The target is a nuclease, or possibly one domain of it. The binder, a nanobody, is modelled against one of its helices and the neighbouring loops.

Target sequence: MTAPVVAPAFTYRAQVVRWVDGDTVDLRVDLGFYASSEQRCRLLFVDTPERGQPGQHEATAFSTGYAPPGTPVVIRSEKGADKYGRFLVELMSPTADRTVNVALIEAGLAKPYFGGKKES

Starting nanobody: QVQLQESGGGLVQAGGSLRLSCAVSGIDSSDADMYWYRQAPGKQRELVAIIFSSGRIYYADSAKGRFTISRDNTKNTVYLQMDNLKPEDTAVYYCNAGRTSPAYWGQGTQVTVSS

Computed backbone of the complex, before any changes:
Amino acid sequence: MTAPVVAPAFTYRAQVVRWVDGDTVDLRVDLGFYASSEQRCRLLFVDTPERGQPGQHEATAFSTGYAPPGTPVVIRSEKGADKYGRFLVELMSPTADRTVNVALIEAGLAKPYFGGKKES
Amino acid sequence: QVQLQESGGGLVQAGGSLRLSCAVSGIDSSDADMYWYRQAPGKQRELVAIIFSSGRIYYADSAKGRFTISRDNTKNTVYLQMDNLKPEDTAVYYCNAGRTSPAYWGQGTQVTVSS
């Protein structure tokens, strides 16, 4: 093993600005080096109900309760933006033992979304 | 506008019970999602339970089986019944009706569980 063999982590500290809906969140992302970026992010591997469908409000309320505006979180985003310009993230609150991605599914408020079985 | 007042906290021995109340004004609590949070000394605020406007309920793992959230629409009040209390439940407990604003965090009600 030779230096500098450190795998890229694509892990960032962030702060929740607002939840747009159950699987879409505006984050202020700490990029280090005195830089930050406000980004609209989508939760990886989950699909919450669409507008006007049962459960849409509850999924949004759950995500907001999990990590209210102002909450410091940690995100992982290994891919660039999706075709709609949103970054795909896994999001972890410091007070939780699982990501909001998993918590939504476990609460019955989102379906797993697997575009391909090898996606992570 | 919307006002929330927590009450019912106190000192209780381990194994005991308390019922917290969240009196709501300015909105009909049955039309809102209502949340209970807690914050222990030196820790960040954590979600305890939700009662959705639909009546669906969520409990955090730390609360499951011991805490019960409920709503009395005639009194516009939300309750958190806490049973089999443990020292690690010691915290200030907050209720919340908004989905977007931390500015609605009041002073809360202190729960202290002694051995």
């Amino acid at each position: 093993m030779t230096a500098p063999v450190v795998a890229p982590a694509f892990t960032y500290r962030a702060q929740v600005v607002r939840w747009v809906d159950g699987d879409t969140v505006d984050l202020r992302v700490d990029l280090g080096f005195y830089a930050s970026s406000e980004q609209r992010c989508r939760l990886l591997f989950v699909d919450t109900p669409e507008r006007g469908q049962p459960g849409q409000h509850e999924a949004t309320a759950f995500s907001t309760g999990y990590a209210p505006p102002g909450t410091p979180v940690v995100i992982r985003s290994e891919k660039g933006a999706d075709k709609y310009g949103r970054f795909l993230v896994e999001l972890m609150s410091p007070t939780a033992d699982r990501t909001v991605n998993v918590a939504l599914i476990e609460a019955g408020l989102a379906k797993p979304y697997f575009g391909g079985k090898k996606e992570s | 506008q919307v006002q929330l007042q927590e009450s019912g906290g106190g000192l209780v021995q381990a194994g005991g019970s308390l019922r917290l109340s969240c009196a709501v004004s300015g909105i009909d609590s049955s039309d809102a999602d209502m949340y209970w949070y807690r914050q222990a000394p030196g820790k960040q605020r954590e979600l305890v339970a939700i009662i959705f406007s639909s009546g669906r309920i969520y409990y955090a793992d730390s609360a499951k089986g011991r805490f019960t959230i409920s709503r009395d629409n005639t009194k516009n009040t939300v309750y958190l019944q806490m049973d089999n209390l443990k020292p690690e439940d010691t915290a200030v407990y907050y209720c919340n009706a908004g989905r977007t604003s931390p500015a609605y965090w009041g002073q809360g009600t202190q729960v202290t569980v002694s051995s």

Residues are numbered sequentially along each chain, not by an antibody scheme. The site centres on the target's helical H57, E58, A61, F62 and G65, with A107 and L109 nearby. All structures, and all judgements of whether binding rises or falls, are computed rather than measured. Each step mutates the running best, the best binder so far.

## Step 1: D33Y/S54T

Problem: Would D33Y/S54T make the binder better?

Solution: Probably not; it looks far worse. In the running best, D33 in CDR1 hydrogen-bonds to the target's H57 and packs against H57 and A61, while S54 in CDR2 hydrogen-bonds to the target's E58. The variant has no reliable pose. Both replacements add bulk at polar contacts, but their effects cannot be separated.

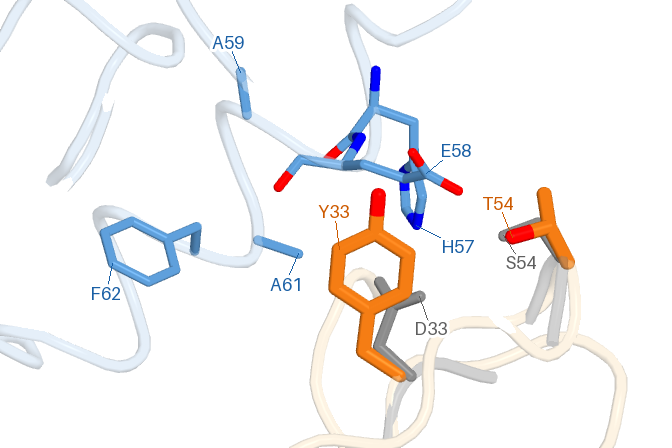
D33Y/S54T near H57, E58 and A61, with old side chains gray, new ones orange and target residues blue. Each close-up shows one of several predicted models, with close polar atoms joined by dashes; the text goes by what most predictions agree on, which may be fewer bonds.

## Step 2: Y35L/F52M

Problem: Is the Y35L/F52M variant predicted to bind more tightly than the running best?

Solution: No; predicted binding is much weaker. Y35 in CDR1 hydrogen-bonds to the backbone of the target's A61 and rests on G65, and F52 in CDR2 covers the target's E58 and A61. The variant cannot be placed with confidence. Losing the hydroxyl or either flat ring could be responsible.

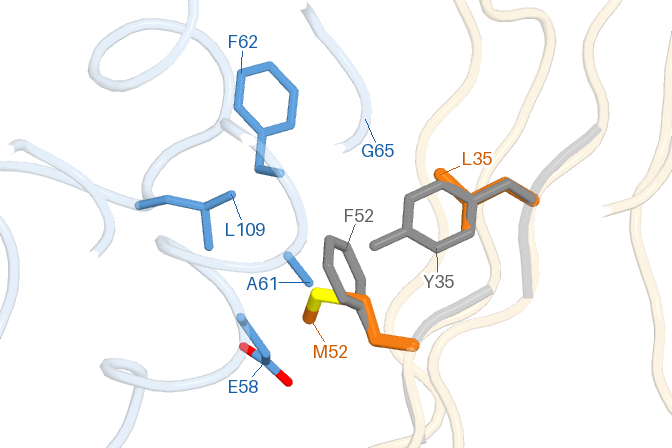
Y35L/F52M beside the target's E58, A61, F62 and G65.

## Step 3: Y58W

Problem: If we swap in Y58W, does the modelled binder hold on any differently?

Solution: Yes, it is predicted to hold on better. Tyrosine and tryptophan at this CDR2 position both pack against the target's F62 and A107, and the larger ring plausibly covers that nonpolar patch more fully. The gain comes even though the binder's R56 loses its salt bridge to the target's E58. Y58W is carried forward.

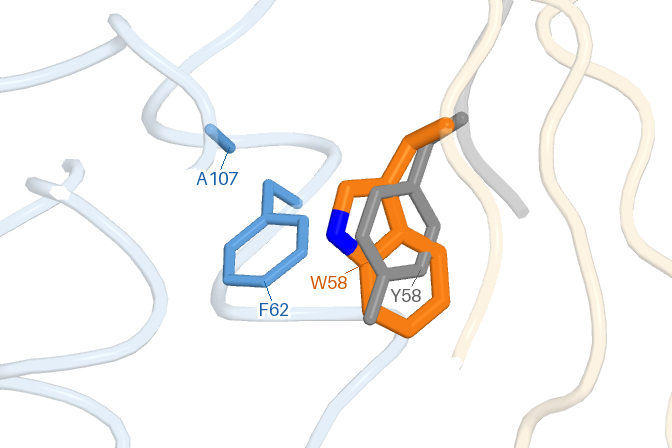
Y58W beside the target's F62 and A107.

## Step 4: D33S

Problem: Up, down or flat: predicted binding after D33S?

Solution: Down, sharply, with no dependable pose. Serine is polar but shorter than aspartate and uncharged, so it may be unable to reproduce the hydrogen bond to the target's H57. This time position 33 is changed alone.

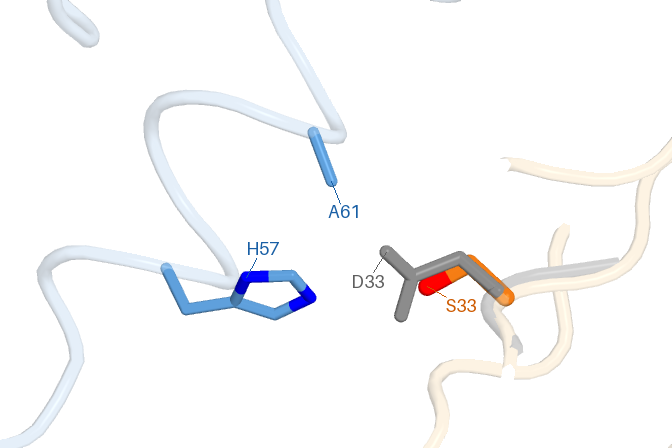
D33S beside the target's H57 and A61.

## Step 5: F52W/S54R

Problem: Would you expect F52W/S54R to destabilise the complex?

Solution: Yes, it is likely much less stable, and no clear binding arrangement emerges. The binder's F52 and S54 both meet the target's E58. Arginine could in principle pair with that glutamate, but two larger side chains may crowd the helix. Neither can be blamed individually.

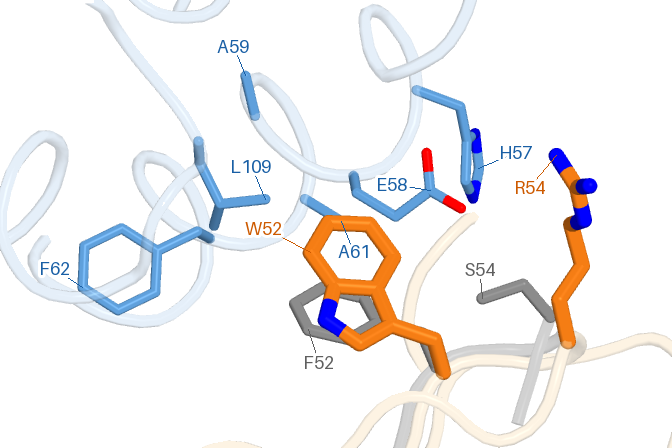
F52W/S54R near the target's H57, E58, A61 and F62.

## Step 6: D33F

Problem: Would D33F improve the binder?

Solution: Probably not; it looks far worse, and its placement is uncertain. Phenylalanine offers packing surface but cannot make aspartate's hydrogen bond to the target's H57. With small serine and two aromatics all faring badly, the carboxylate itself seems to matter.

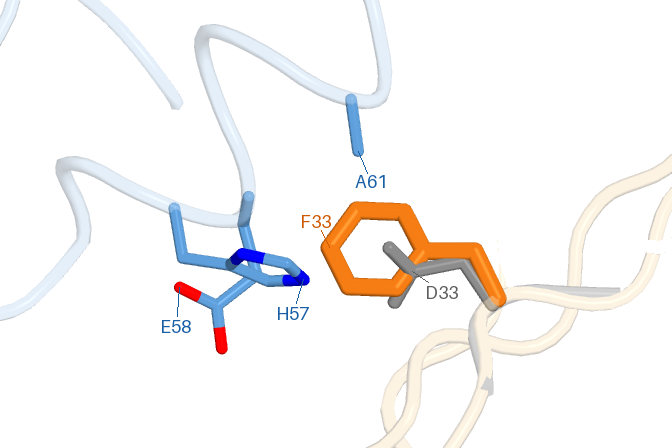
D33F near the target's H57, E58 and A61.

## Step 7: D28T/D31E

Problem: Is D28T/D31E expected to bind more tightly than the running best?

Solution: Yes, predicted binding is tighter. Neither CDR1 position touches the target steadily, before or after, so their contacts do not explain the gain. The binder's Y35 adds packing against the target's A61, perhaps because the loop settles differently. Both mutations are kept, with the credit undivided.

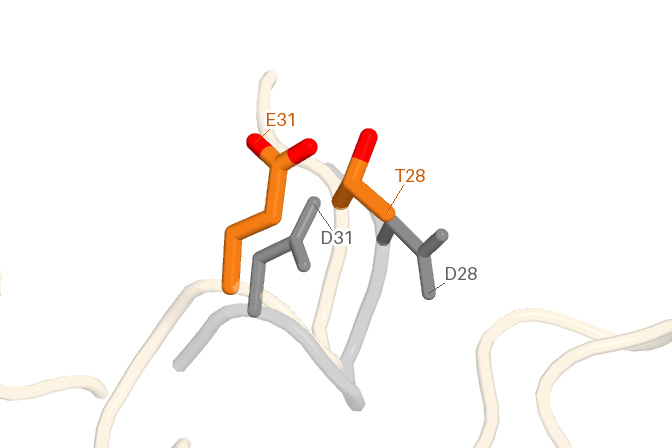
D28T/D31E, with no target residue close enough to be drawn.

## Step 8: S53K

Problem: With S53K swapped in, does the modelled hold on the target change?

Solution: Yes, it is predicted to lose much of its hold. S53 in CDR2 only grazes the target's H57, yet the lysine variant has no trustworthy pose. A long, positive side chain may fit poorly beside that histidine.

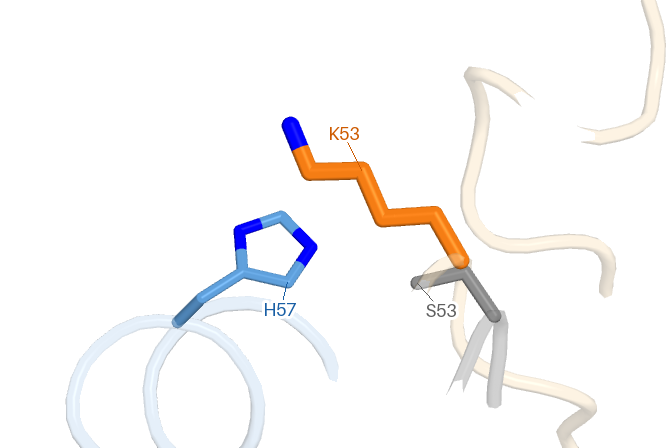
S53K beside the target's H57.

## Step 9: F52Y

Problem: Does predicted binding go up, go down or stay flat after F52Y?

Solution: It goes far down, and the pose becomes unreliable. The binder's F52 lies against the target's E58 and A61, and tyrosine adds only a hydroxyl. Together with the earlier methionine and tryptophan variants, this suggests a space closely fitted to phenylalanine.

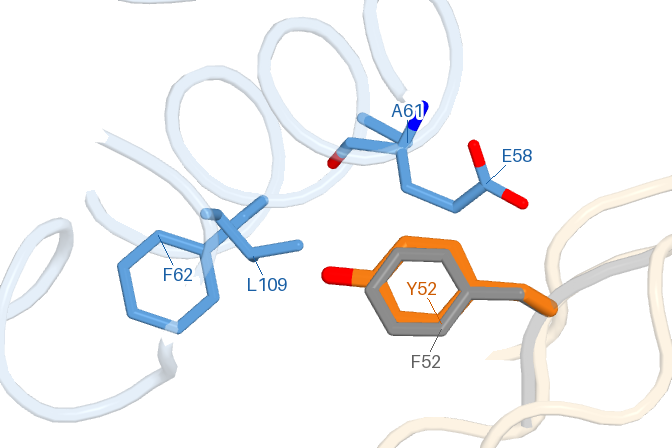
F52Y near the target's E58, A61, F62 and L109.

## Step 10: D33F/S54L

Problem: Would you expect D33F/S54L to weaken the complex?

Solution: Yes, it is likely weakened greatly, with no convincing pose. These nonpolar side chains cannot supply the hydrogen bonds that D33 and S54 make to the target's H57 and E58. D33F is already very damaging alone, so little is learned about S54L.

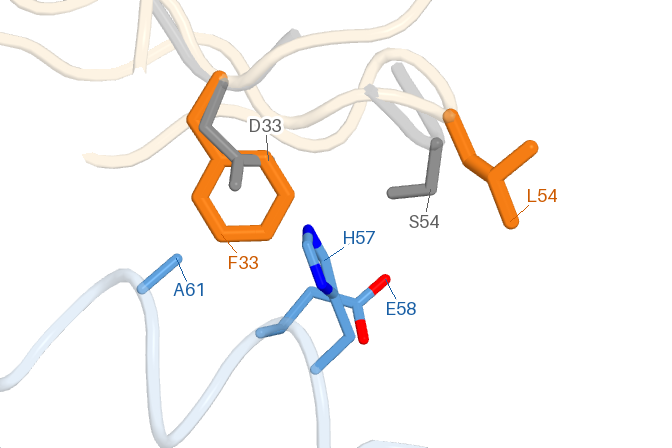
D33F/S54L near the target's H57, E58 and A61.

## Step 11: I50N

Problem: Would I50N make a better binder?

Solution: Probably not; it looks far worse and cannot be positioned reliably. I50 in CDR2 packs against the target's F62. Asparagine's polar amide is presumably a poor substitute for hydrocarbon against that ring.

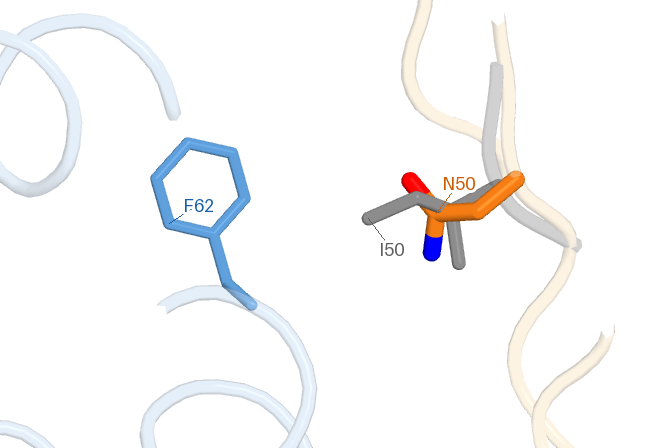
I50N beside the target's F62.

## Step 12: S29F/W58F

Problem: Is S29F/W58F predicted to bind more tightly than the running best?

Solution: No; predicted binding is much weaker. Position 29 in CDR1 has no steady target contact either way, and F58 still meets the target's F62 and A107. However, the binder's D33 stops packing on the target's A61, and its L47 on G65. The smaller ring may loosen the fit, though S29F could also contribute.

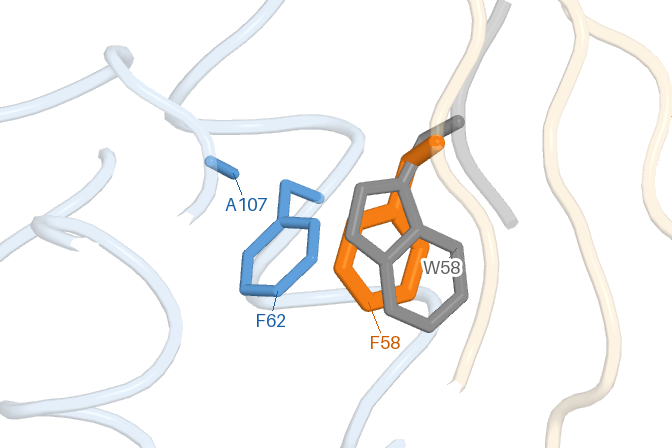
W58F beside the target's F62 and A107.

## Step 13: Y35V/W58L

Problem: If we swap in Y35V/W58L, does the modelled binder grip any differently?

Solution: Yes, its predicted grip is far poorer, with no settled pose. Valine cannot make Y35's hydrogen bond to the backbone of the target's A61, and leucine offers the target's F62 and A107 less surface than tryptophan. Either loss might be enough.

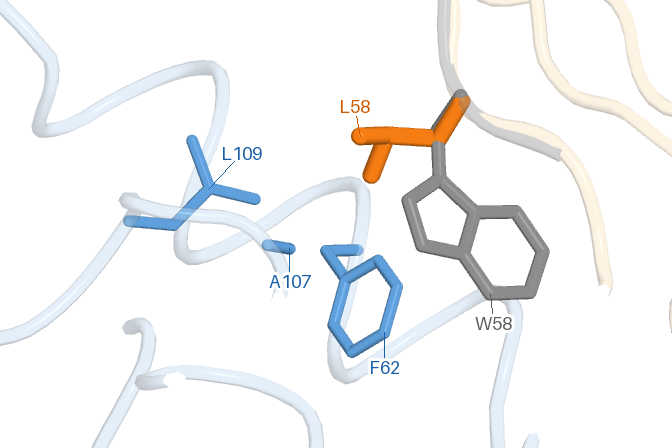
W58L near the target's F62, A107 and L109.

## Step 14: Y35N/S101D

Problem: Up, down or flat: computed binding after Y35N/S101D?

Solution: Down, by a lot, and the arrangement is uncertain. S101 in CDR3 has no steady contact to lose, so suspicion falls on Y35N. Asparagine can hydrogen-bond, but probably lacks tyrosine's reach and its packing against the target's A61 and G65.

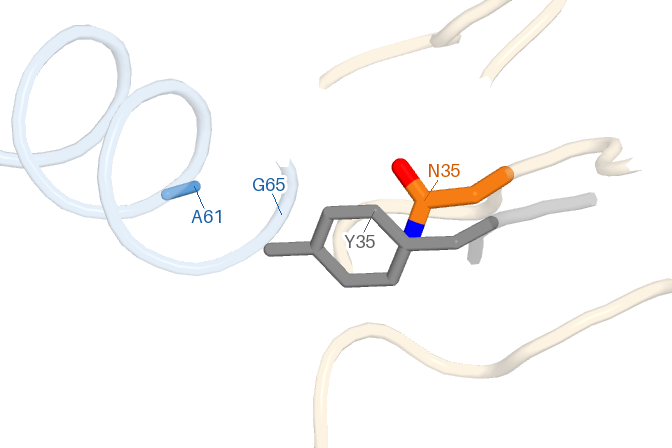
Y35N beside the target's A61 and G65.

## Step 15: G98L/S101D

Problem: Would you expect G98L/S101D to destabilise the complex?

Solution: No, the complex is likely stabilised. Neither CDR3 position has a steady contact beforehand. Now L98 packs against the target's T64 and P68, and D101 against P69, although the binder's Y37 stops packing on the target's G65. Leucine supplies nonpolar surface that glycine lacks, which plausibly helps, but neither mutation is tested alone. Both are carried forward.

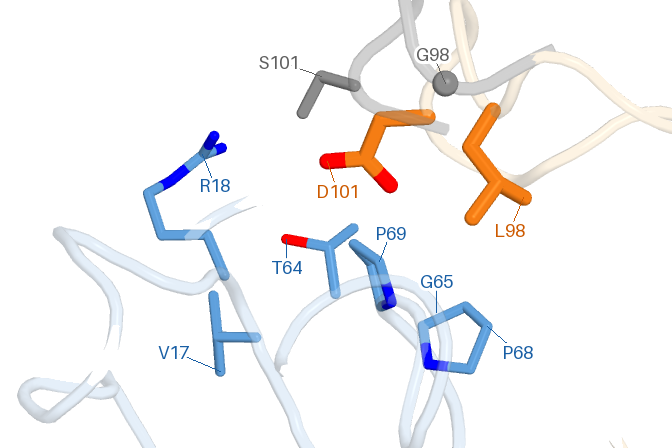
G98L/S101D near the target's T64, G65, P68 and P69.

## Step 16: W58Y/A103F

Problem: Would W58Y/A103F make the binder better?

Solution: Probably not; it looks worse. Y58 still touches the target's F62 and A107, and F103 in CDR3 gains a contact with P69 that alanine lacks. But the binder's D101 loses P69, and its Y35 stops packing on the target's A61. Undoing the helpful Y58W probably accounts for some of the decline.

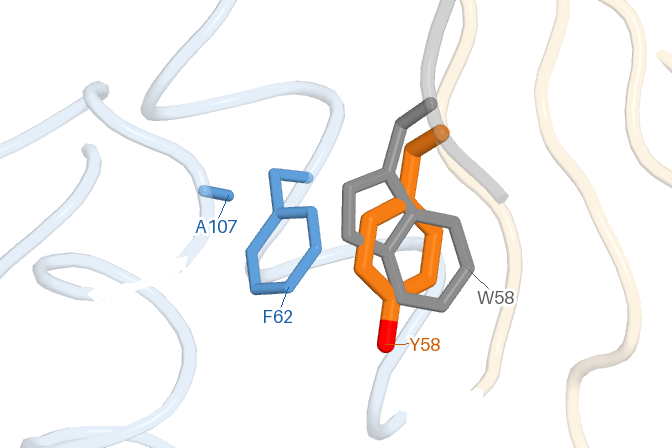
W58Y beside the target's F62 and A107.

## Step 17: D33T

Problem: Is the D33T variant expected to bind more tightly than the running best?

Solution: No; predicted binding is much weaker. T33 still packs on the target's A61, but both the hydrogen bond and the packing with H57 are gone. The binder's L98 shifts from the target's P68 to A61, and its D101 leaves P69. The binder's R56 regains its salt bridge with the target's E58, which evidently does not compensate.

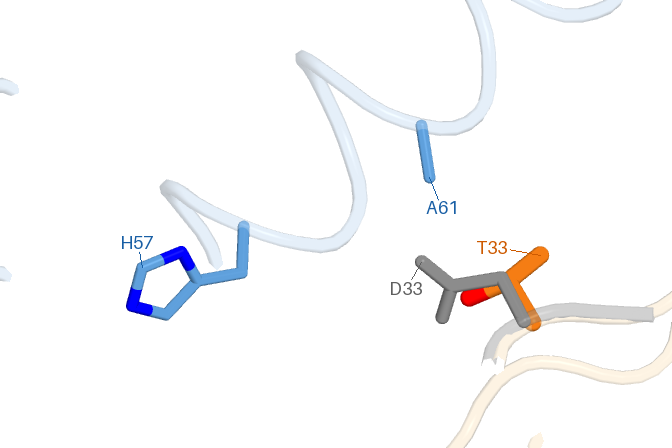
D33T beside the target's H57 and A61.

## Step 18: D33F/W58F

Problem: If we swap in D33F/W58F, does the modelled binder hold on any differently?

Solution: Yes, its predicted hold is far weaker, and no credible pose appears. The pair removes the hydrogen-bond partner for the target's H57 and shrinks the ring facing F62 and A107. Given step 6, D33F alone could explain the result.

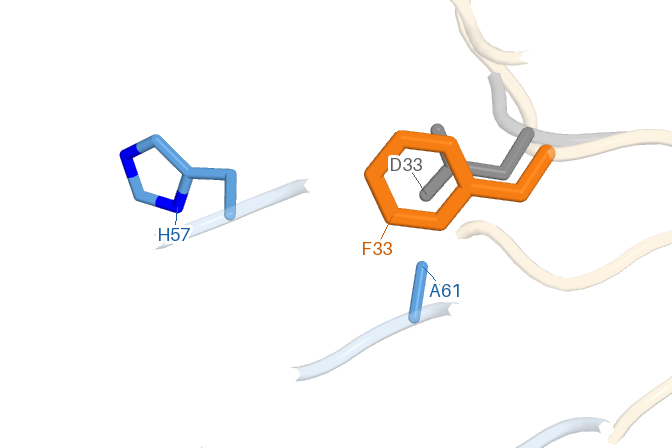
D33F beside the target's H57 and A61.

## What this target wants

The best design overall comes from step 15 and carries D28T/D31E/Y58W/G98L/S101D. It is predicted to bind far better than the start, with a confidently modelled interface.

Final nanobody: QVQLQESGGGLVQAGGSLRLSCAVSGITSSEADMYWYRQAPGKQRELVAIIFSSGRIWYADSAKGRFTISRDNTKNTVYLQMDNLKPEDTAVYYCNALRTDPAYWGQGTQVTVSS

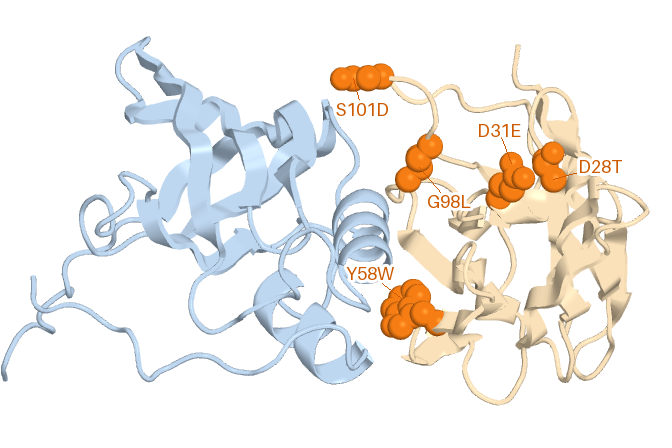
The final complex, with the target pale blue, the binder pale orange and side chains that differ from the start as orange spheres.

The predictions favor a close fit along the target's helix. Binder position 33 wants aspartate, to hydrogen-bond with H57. Around the target's F62, they favor isoleucine at 50, phenylalanine at 52 and the broad ring of tryptophan at 58. Y35 and S54 hydrogen-bond to the target's A61 backbone and E58, and seem worth keeping, though neither is changed alone.

At the edge, the favored pair L98 and D101 extends contact to the target's T64, P68 and P69, while D28T/D31E helps without steady contact. Untested support comes from the binder's Y37 and R56, which hydrogen-bond to the target's backbone, and from its D61, salt-bridged to the target's R98.

The predictions argue against replacing D33, making position 50 polar, adding even a hydroxyl at 52, putting lysine at 53, or shrinking the ring at 58.